Engineer: The target is a bacterial Activator of Hsp90 ATPase homologue 1/2-like C-terminal domain-containing protein.

Target sequence: MNQNNEANKIATQVGECEIVITRVFDTPRDLVFDAWTKEENLSKWWGPLGFTMTSEKFDLKPGGTWQFIMHGPDGVDFPNTNVFVEVVQLERIVFKHTVFPHFLATAIFEDLDGKTKLTYRTVFEETTAVFDKVKTYAVPGAEQTMDRLEEHLASMSSQ

Starting minibinder: SESEKKKGKKEKKELIKKLEELEDRVEEKKKNGDPRADLLLKDVKDFKKIVKKVENPKIFMKVLPLLRMAYDALKELVDQ

Predicted starting complex, target first:
Amino acid sequence: MNQNNEANKIATQVGECEIVITRVFDTPRDLVFDAWTKEENLSKWWGPLGFTMTSEKFDLKPGGTWQFIMHGPDGVDFPNTNVFVEVVQLERIVFKHTVFPHFLATAIFEDLDGKTKLTYRTVFEETTAVFDKVKTYAVPGAEQTMDRLEEHLASMSSQ
Amino acid sequence: SESEKKKGKKEKKELIKKLEELEDRVEEKKKNGDPRADLLLKDVKDFKKIVKKVENPKIFMKVLPLLRMAYDALKELVDQ
């Protein structure tokens, strides 16, 4: 009996103005962290299904700017900017999304006996009424993004 | 089809008009001293630029549901 897929999709929680996704990956923490901190890796998985990403600036340090374009599946470009707030090696990345919708994102990486438990929390700076609209696309988008991370990590370990 | 192209052009004009109306409402908030006005104006202008850059009407029709969801959220932000 194989329960790896069920264990790797532990939970998505939608609270008042926040989305929290928890996943367990069969990938060591340093490799999962590399997927989040090296632009060449980010470009392979960041974004909802069907999107690609190119960075114009990727300055991974507190106060550093990550400017990028999400290229939609039909060729529509969505310019984006994040500002890093905190980068703690192998443990935590915090950044602000500074274009609408505005949010603070926290990624926490925990070692779990050679696997990685990732907690990805986005806290929206909008009112409940605005968040109720935003979540209709932000929740599935975030879930798809984490699914793409899982696929990317699996492709790295298939050697 | 030619029908989808004509509808796409119409839908794009209508969405841009709605965004210009939002922009006007934010400019009025700015004149009245609303401390959110500069950020709201940036948010509306950013989205309007995205919409304007979609030049192919058939592509516009394909992405319209997503653009409408984003517009609805942005309108709610302005209206609060």
């Amino acid at each position: 009996m194989n329960q790896n897929n069920e264990a790797n999709k532990i939970a998505t929680q939608v609270g008042e103005c926040e989305i929290v996704i928890t996943r367990v990956f069969d990938t060591p923490r340093d490799l999962v962290f590399d997927a989040w901190t090296k632009e060449e890796n980010l470009s392979k998985w960041w974004g909802p299904l069907g999107f690609t990403m190119t960075s114009e600036k990727f300055d991974l340090k507190p106060g550093g700017t990550w400017q990028f374009i999400m290229h939609g599946p039909d060729g529509v470009d969505f310019p984006n900017t994040n500002v890093f707030v905190e980068v703690v090696q192998l443990e935590r990345i915090v950044f602000k999304h500074t274009v609408f919708p505005h949010f603070l994102a926290t990624a926490i990486f925990e070692d779990l006996d050679g696997k990685t438990k990732l907690t990805y929390r986005t806290v929206f700076e909008e009112t409940t009424a605005v968040f109720d609209k935003v979540k209709t696309y932000a929740v599935p988008g975030a879930e798809q993004t984490m699914d793409r991370l899982e696929e990317h990590l699996a492709s790295m370990s298939s050697q | 089809s030619e029908s989808e192209k004509k509808k796409g052009k119409k839908e794009k004009k209508e969405l841009i008009k709605k965004l210009e109306e939002l922009e006007d409402r934010v400019e009025e908030k700015k004149k009245n001293g609303d401390p959110r006005a500069d950020l709201l104006l940036k948010d509306v202008k950013d989205f309007k630029k995205i919409v304007k850059k979609v030049e192919n009407p058939k592509i516009f029709m394909k992405v319209l549901p997503l653009l409408r969801m984003a517009y609805d959220a942005l309108k709610e932000l302005v209206d609060q």

All structures and binding effects discussed here are predictions; none come from measurements.

What does M69Q+L77I+Q80R do in the first round?

Analyst: Predicted affinity is much lower. In the parent, binder Met69 and Leu77 in helix 3 cover target Tyr137, Phe100 and Val130, while binder Gln80 hydrogen-bonds to target Thr127. The variant has no reliable bound model, so the loss can't be traced to one mutation.

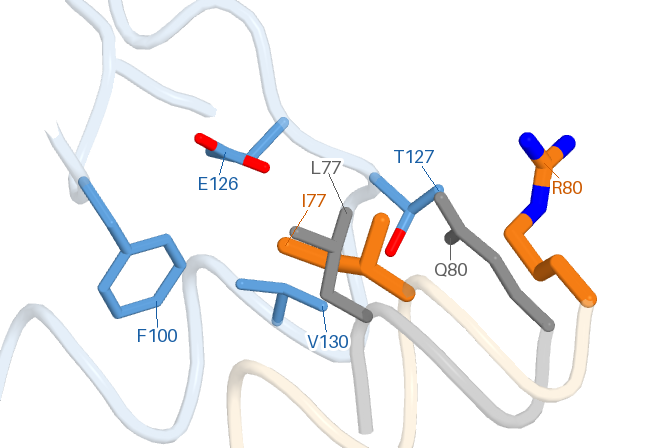
L77I and Q80R near target Phe100, Thr127 and Val130, with old side chains gray, new ones orange and target residues blue. These views use one predicted model apiece and draw its polar contacts as dashes; the discussion ignores those that don't recur across predictions.

Engineer: And V63L+L66V+E76V, all in helix 3?

Analyst: It also gives far lower predicted affinity. Binder Val63 originally meets target Asp74 and Val76, binder Leu66 grazes target Phe51 and Phe78, and binder Glu76 rests on target Ala129 and Val130. The new arrangement is too uncertain to interpret, and the start remains the parent.

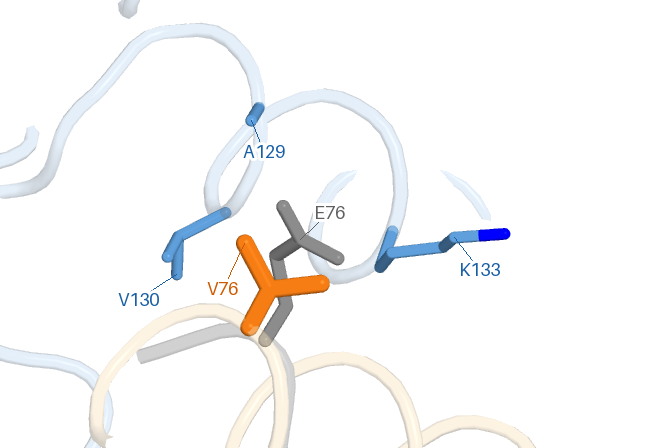
E76V beside target Ala129, Val130 and Lys133.

Engineer: What about V54I, in the loop after helix 2?

Analyst: Predicted affinity is higher, and this becomes the parent. Both side chains lie against target Val76, while binder Ile59 eases away from target Asp74. Isoleucine offers more nonpolar surface, but the contacts don't clearly explain the gain.

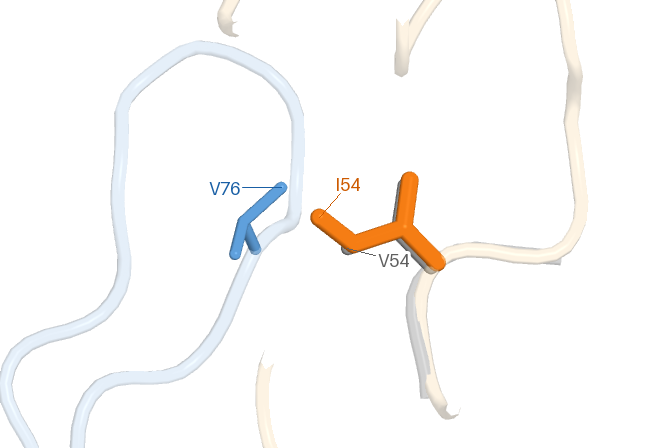
V54I beside target Val76.

Engineer: How does I50M fare on that parent?

Analyst: Much lower predicted affinity, so Ile50 stays. From helix 2, isoleucine touches target Phe78 and Pro79. Methionine keeps only Phe78, which binder Leu66 now also meets. A flexible, unbranched chain may fit this strand less snugly.

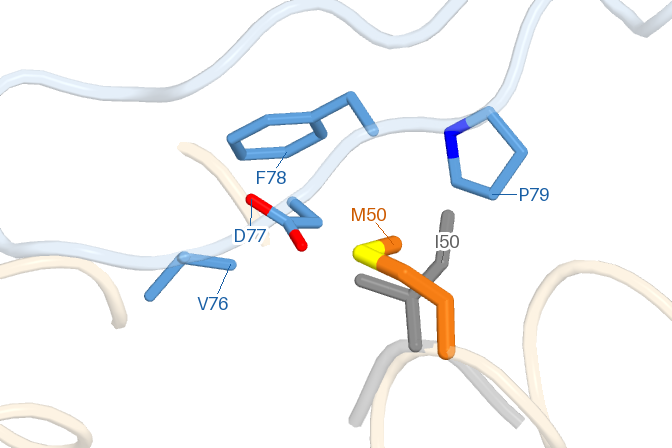
I50M with target Phe78 and Pro79.

Engineer: What happens with I59N in helix 3?

Analyst: Predicted affinity falls sharply. Binder Ile59 only brushes target Asp74 and Val76, whereas asparagine sits against Asp74 and hydrogen-bonds to its backbone. Binder Val63 loses that aspartate, and contacts appear farther along the helix. These mixed shifts leave the drop unexplained.

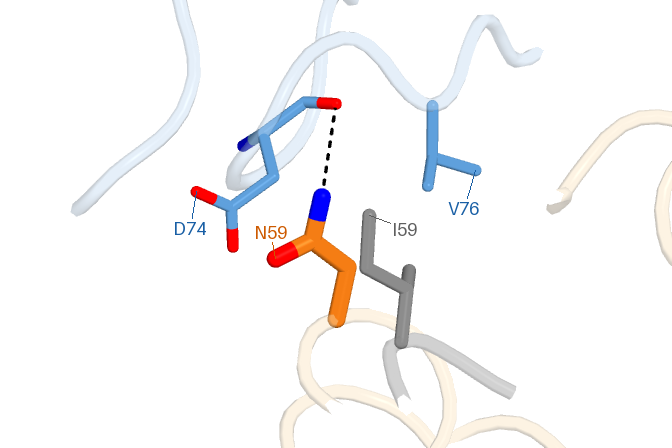
I59N near target Asp74 and Val76.

Engineer: And I50K?

Analyst: Predicted affinity is far below the parent's. No dependable pose emerges, but putting a charge where isoleucine covers target Phe78 and Pro79 plausibly spoils a hydrophobic contact.

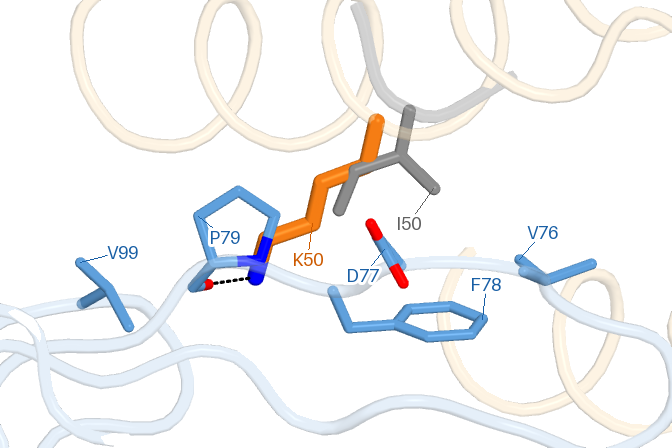
I50K with target Phe78, Pro79 and Val99.

Engineer: What does K62R do in helix 3?

Analyst: It lowers predicted affinity, so Lys62 stays. Lysine skims target Asp74, while arginine forms a salt bridge with it. That pairing may not repay the cost of shedding water and immobilizing a long side chain.

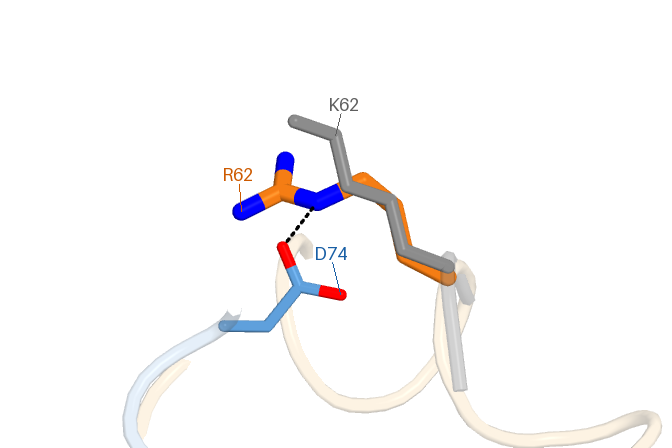
K62R beside target Asp74.

Engineer: How about I59K+V63Y+Q80Y?

Analyst: This round comes out much lower in predicted affinity. Binder Lys59 hydrogen-bonds to the backbone of target Asp74. Binder Tyr63 keeps target Val76 and trades Asp74 for Pro73 and Phe78. At the binder's tail, Tyr80 touches target Thr127 without glutamine's hydrogen bond. The three effects can't be separated.

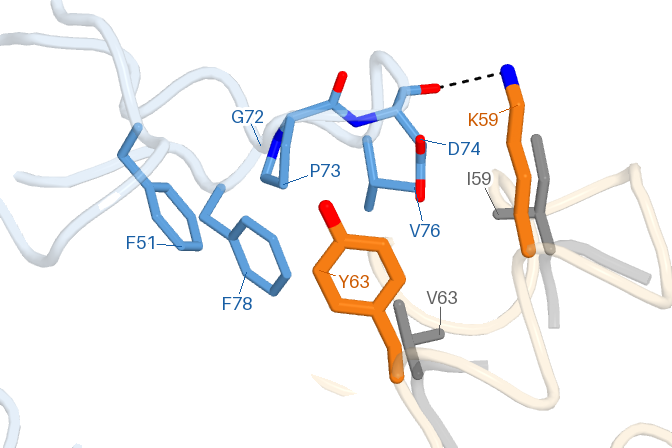
V63Y and I59K among target Pro73, Asp74, Val76 and Phe78.

Engineer: What comes of A70I, in helix 3?

Analyst: Predicted affinity rises, and Ile70 joins Ile54 in the parent. Alanine hardly reaches target Phe100 and Tyr137, while isoleucine settles against Tyr137. The larger hydrophobic side chain probably fills spare room beside that ring.

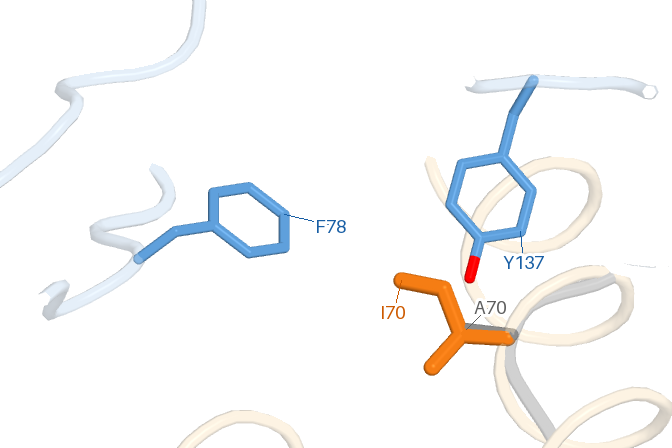
A70I with target Phe78 and Tyr137.

Engineer: And the reversal I54V?

Analyst: Predicted affinity is essentially unchanged, and the parent keeps Ile54. Either residue contacts target Val76, so isoleucine's earlier advantage seems to depend on the surrounding sequence.

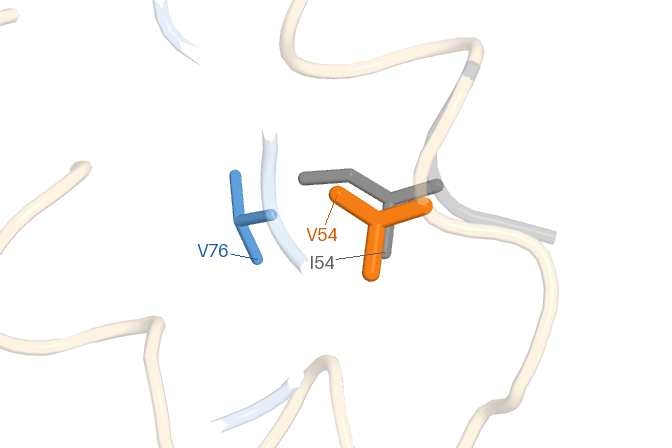
I54V beside target Val76.

Engineer: What about A73V+E76Y+Q80M, toward the binder's C-terminus?

Analyst: Together they give far lower predicted affinity. Binder Val73 adds target Val130 and Lys133 to alanine's Phe100 contact, and binder Tyr76 keeps glutamate's partners. However, binder Leu77 loses target Phe100, and Met80 lacks the hydrogen bond to target Thr127. Crowding is possible, though no single mutation can be blamed.

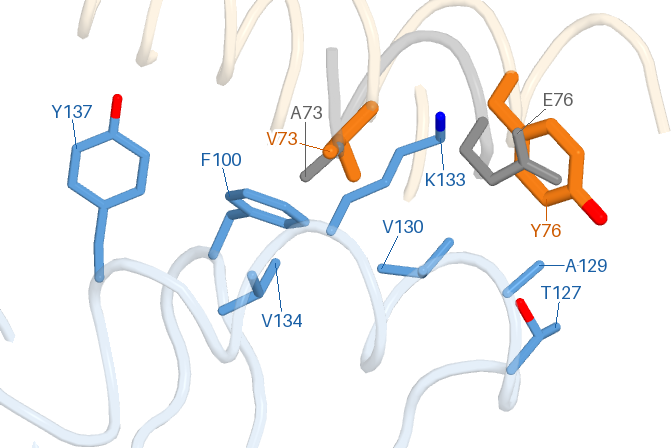
A73V and E76Y near target Phe100, Ala129, Val130 and Lys133.

Engineer: How does E76M do alone?

Analyst: Predicted affinity is lower. Methionine touches target Ala129 and Val130 just as glutamate does, so those contacts don't explain it. Glutamate's charge may suit the nearby target Lys133.

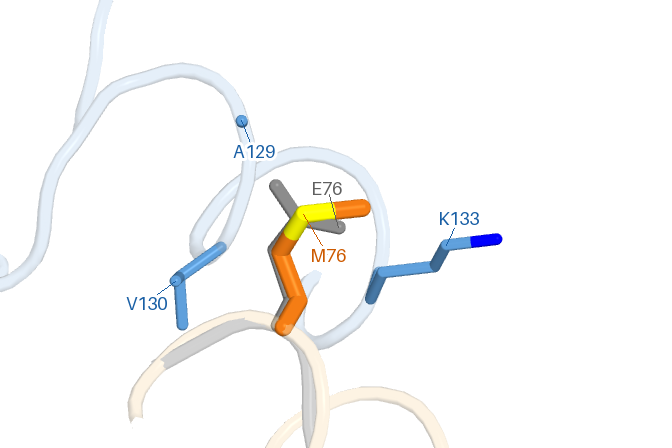
E76M with target Ala129, Val130 and Lys133.

Engineer: And I50F?

Analyst: Predicted affinity drops a long way. Phenylalanine retains target Phe78 and Pro79 and adds Val76. Since methionine and lysine also fare poorly, this site appears to need isoleucine's compact, branched shape as well as its hydrophobicity.

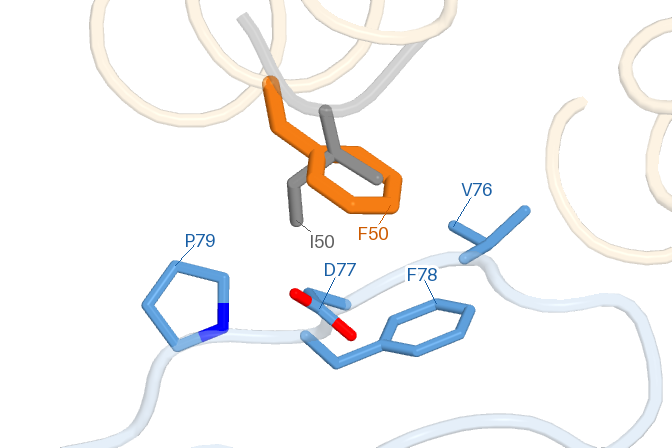
I50F with target Val76, Phe78 and Pro79.

Engineer: What does D43Y do in helix 2?

Analyst: The variant has lower predicted affinity, so Asp43 stays. Aspartate touches target Phe100 and hydrogen-bonds to His102. Tyrosine keeps both, adding target Val99 and a hydrogen bond to the Phe100 backbone. Helix 3 gains some contacts, but binder Leu39, Ile50 and Lys62 lose target His102, Pro79 and Asp74, respectively. The bulky ring may shift how the binder sits.

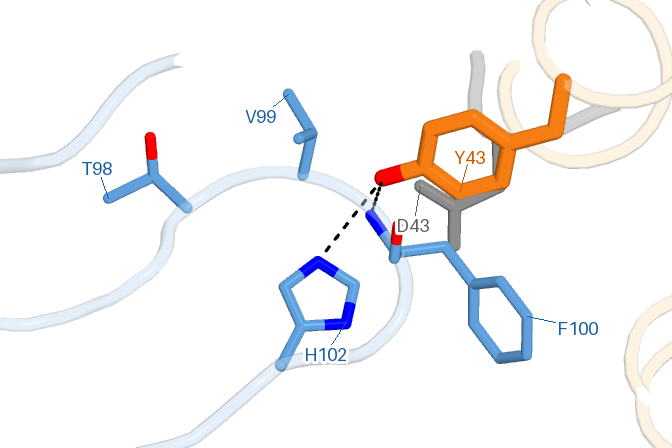
D43Y near target Val99, Phe100 and His102.

Engineer: How about I54V+I59N+L67F?

Analyst: Predicted affinity is higher, and all three carry forward. Binder Val54 and Asn59 maintain the contacts with target Val76 and Asp74, respectively. In helix 3, Leu67 has no stable partner, but Phe67 reaches target Val76 and Phe78. Binder Leu66 and Ile70 also close onto Phe78.

A fuller hydrophobic cluster could explain the gain, although no variant isolates L67F. I59N, costly alone on an earlier parent, is at least tolerated in this combination.

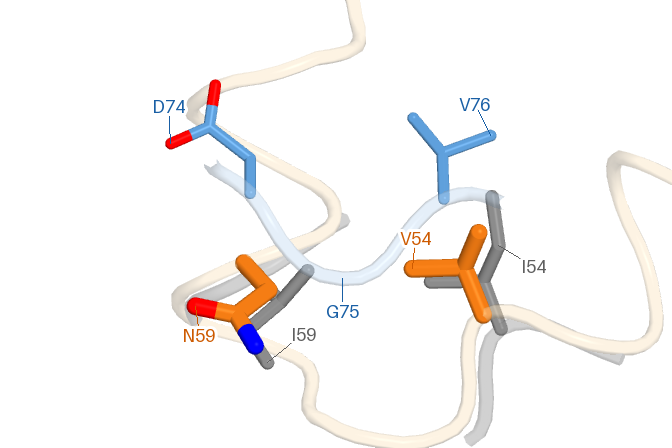
I54V and I59N beside target Asp74, Gly75 and Val76.

Engineer: And M69E?

Analyst: Predicted affinity holds about level, and Met69 stays. Methionine lies against target Thr136 and Tyr137. Glutamate keeps the Tyr137 contact and hydrogen-bonds to Thr136, perhaps an even exchange of nonpolar for polar contact.

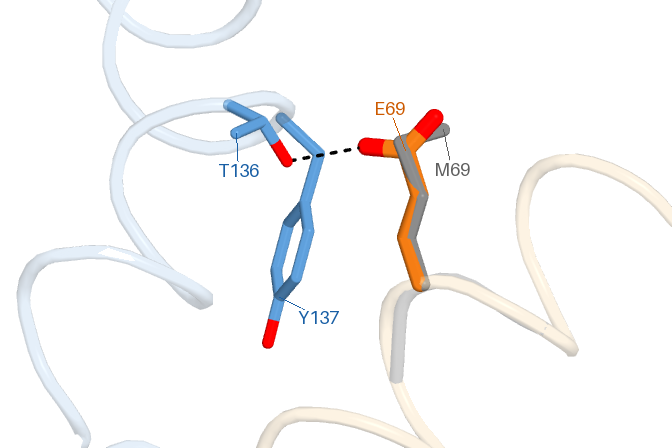
M69E with target Thr136 and Tyr137.

Engineer: Which design is best overall?

Analyst: The one carrying I59N+L67F+A70I relative to the start, with much higher predicted affinity than the start and a confidently modelled interface.

Its sequence: SESEKKKGKKEKKELIKKLEELEDRVEEKKKNGDPRADLLLKDVKDFKKIVKKVENPKNFMKVLPLFRMIYDALKELVDQ

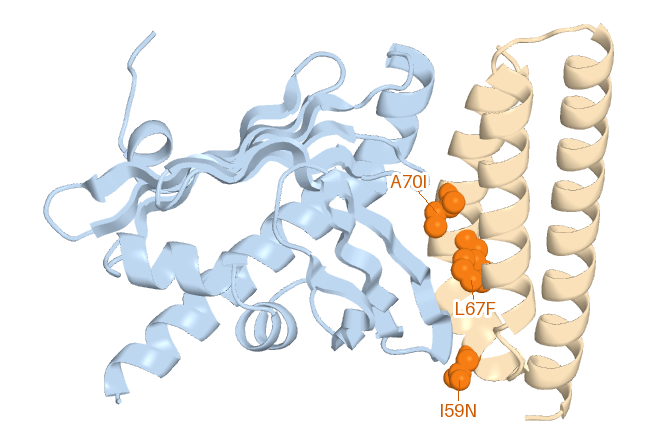
The whole final complex, with the target pale blue, the binder pale orange and side chains that differ from the start as orange spheres.

Engineer: What does this target want from a binder?

Analyst: The predictions favor well-fitted hydrophobic cover over target Val76, Phe78, Pro79 and Tyr137. On the binder, that means isoleucine at 50 and 70, and valine or isoleucine at 54, accompanied in the best design by Val63, Leu66 and Phe67. The binder's small Ala73 and aliphatic Leu74 and Leu77 cover target Phe100, though none is varied alone.

Around that core, the predictions favor keeping polar residues: binder Asp43 at target His102, Lys62 at target Asp74, Glu76 near target Lys133 and, less certainly, Gln80 at target Thr127. Binder position 69 accepts methionine or glutamate.

They argue against flexible, charged or aromatic replacements at binder position 50, and against tyrosine at 43, arginine at 62 and methionine at 76. An added hydrogen bond or salt bridge is not enough reason to keep a mutation, since several accompany lower predicted affinity here.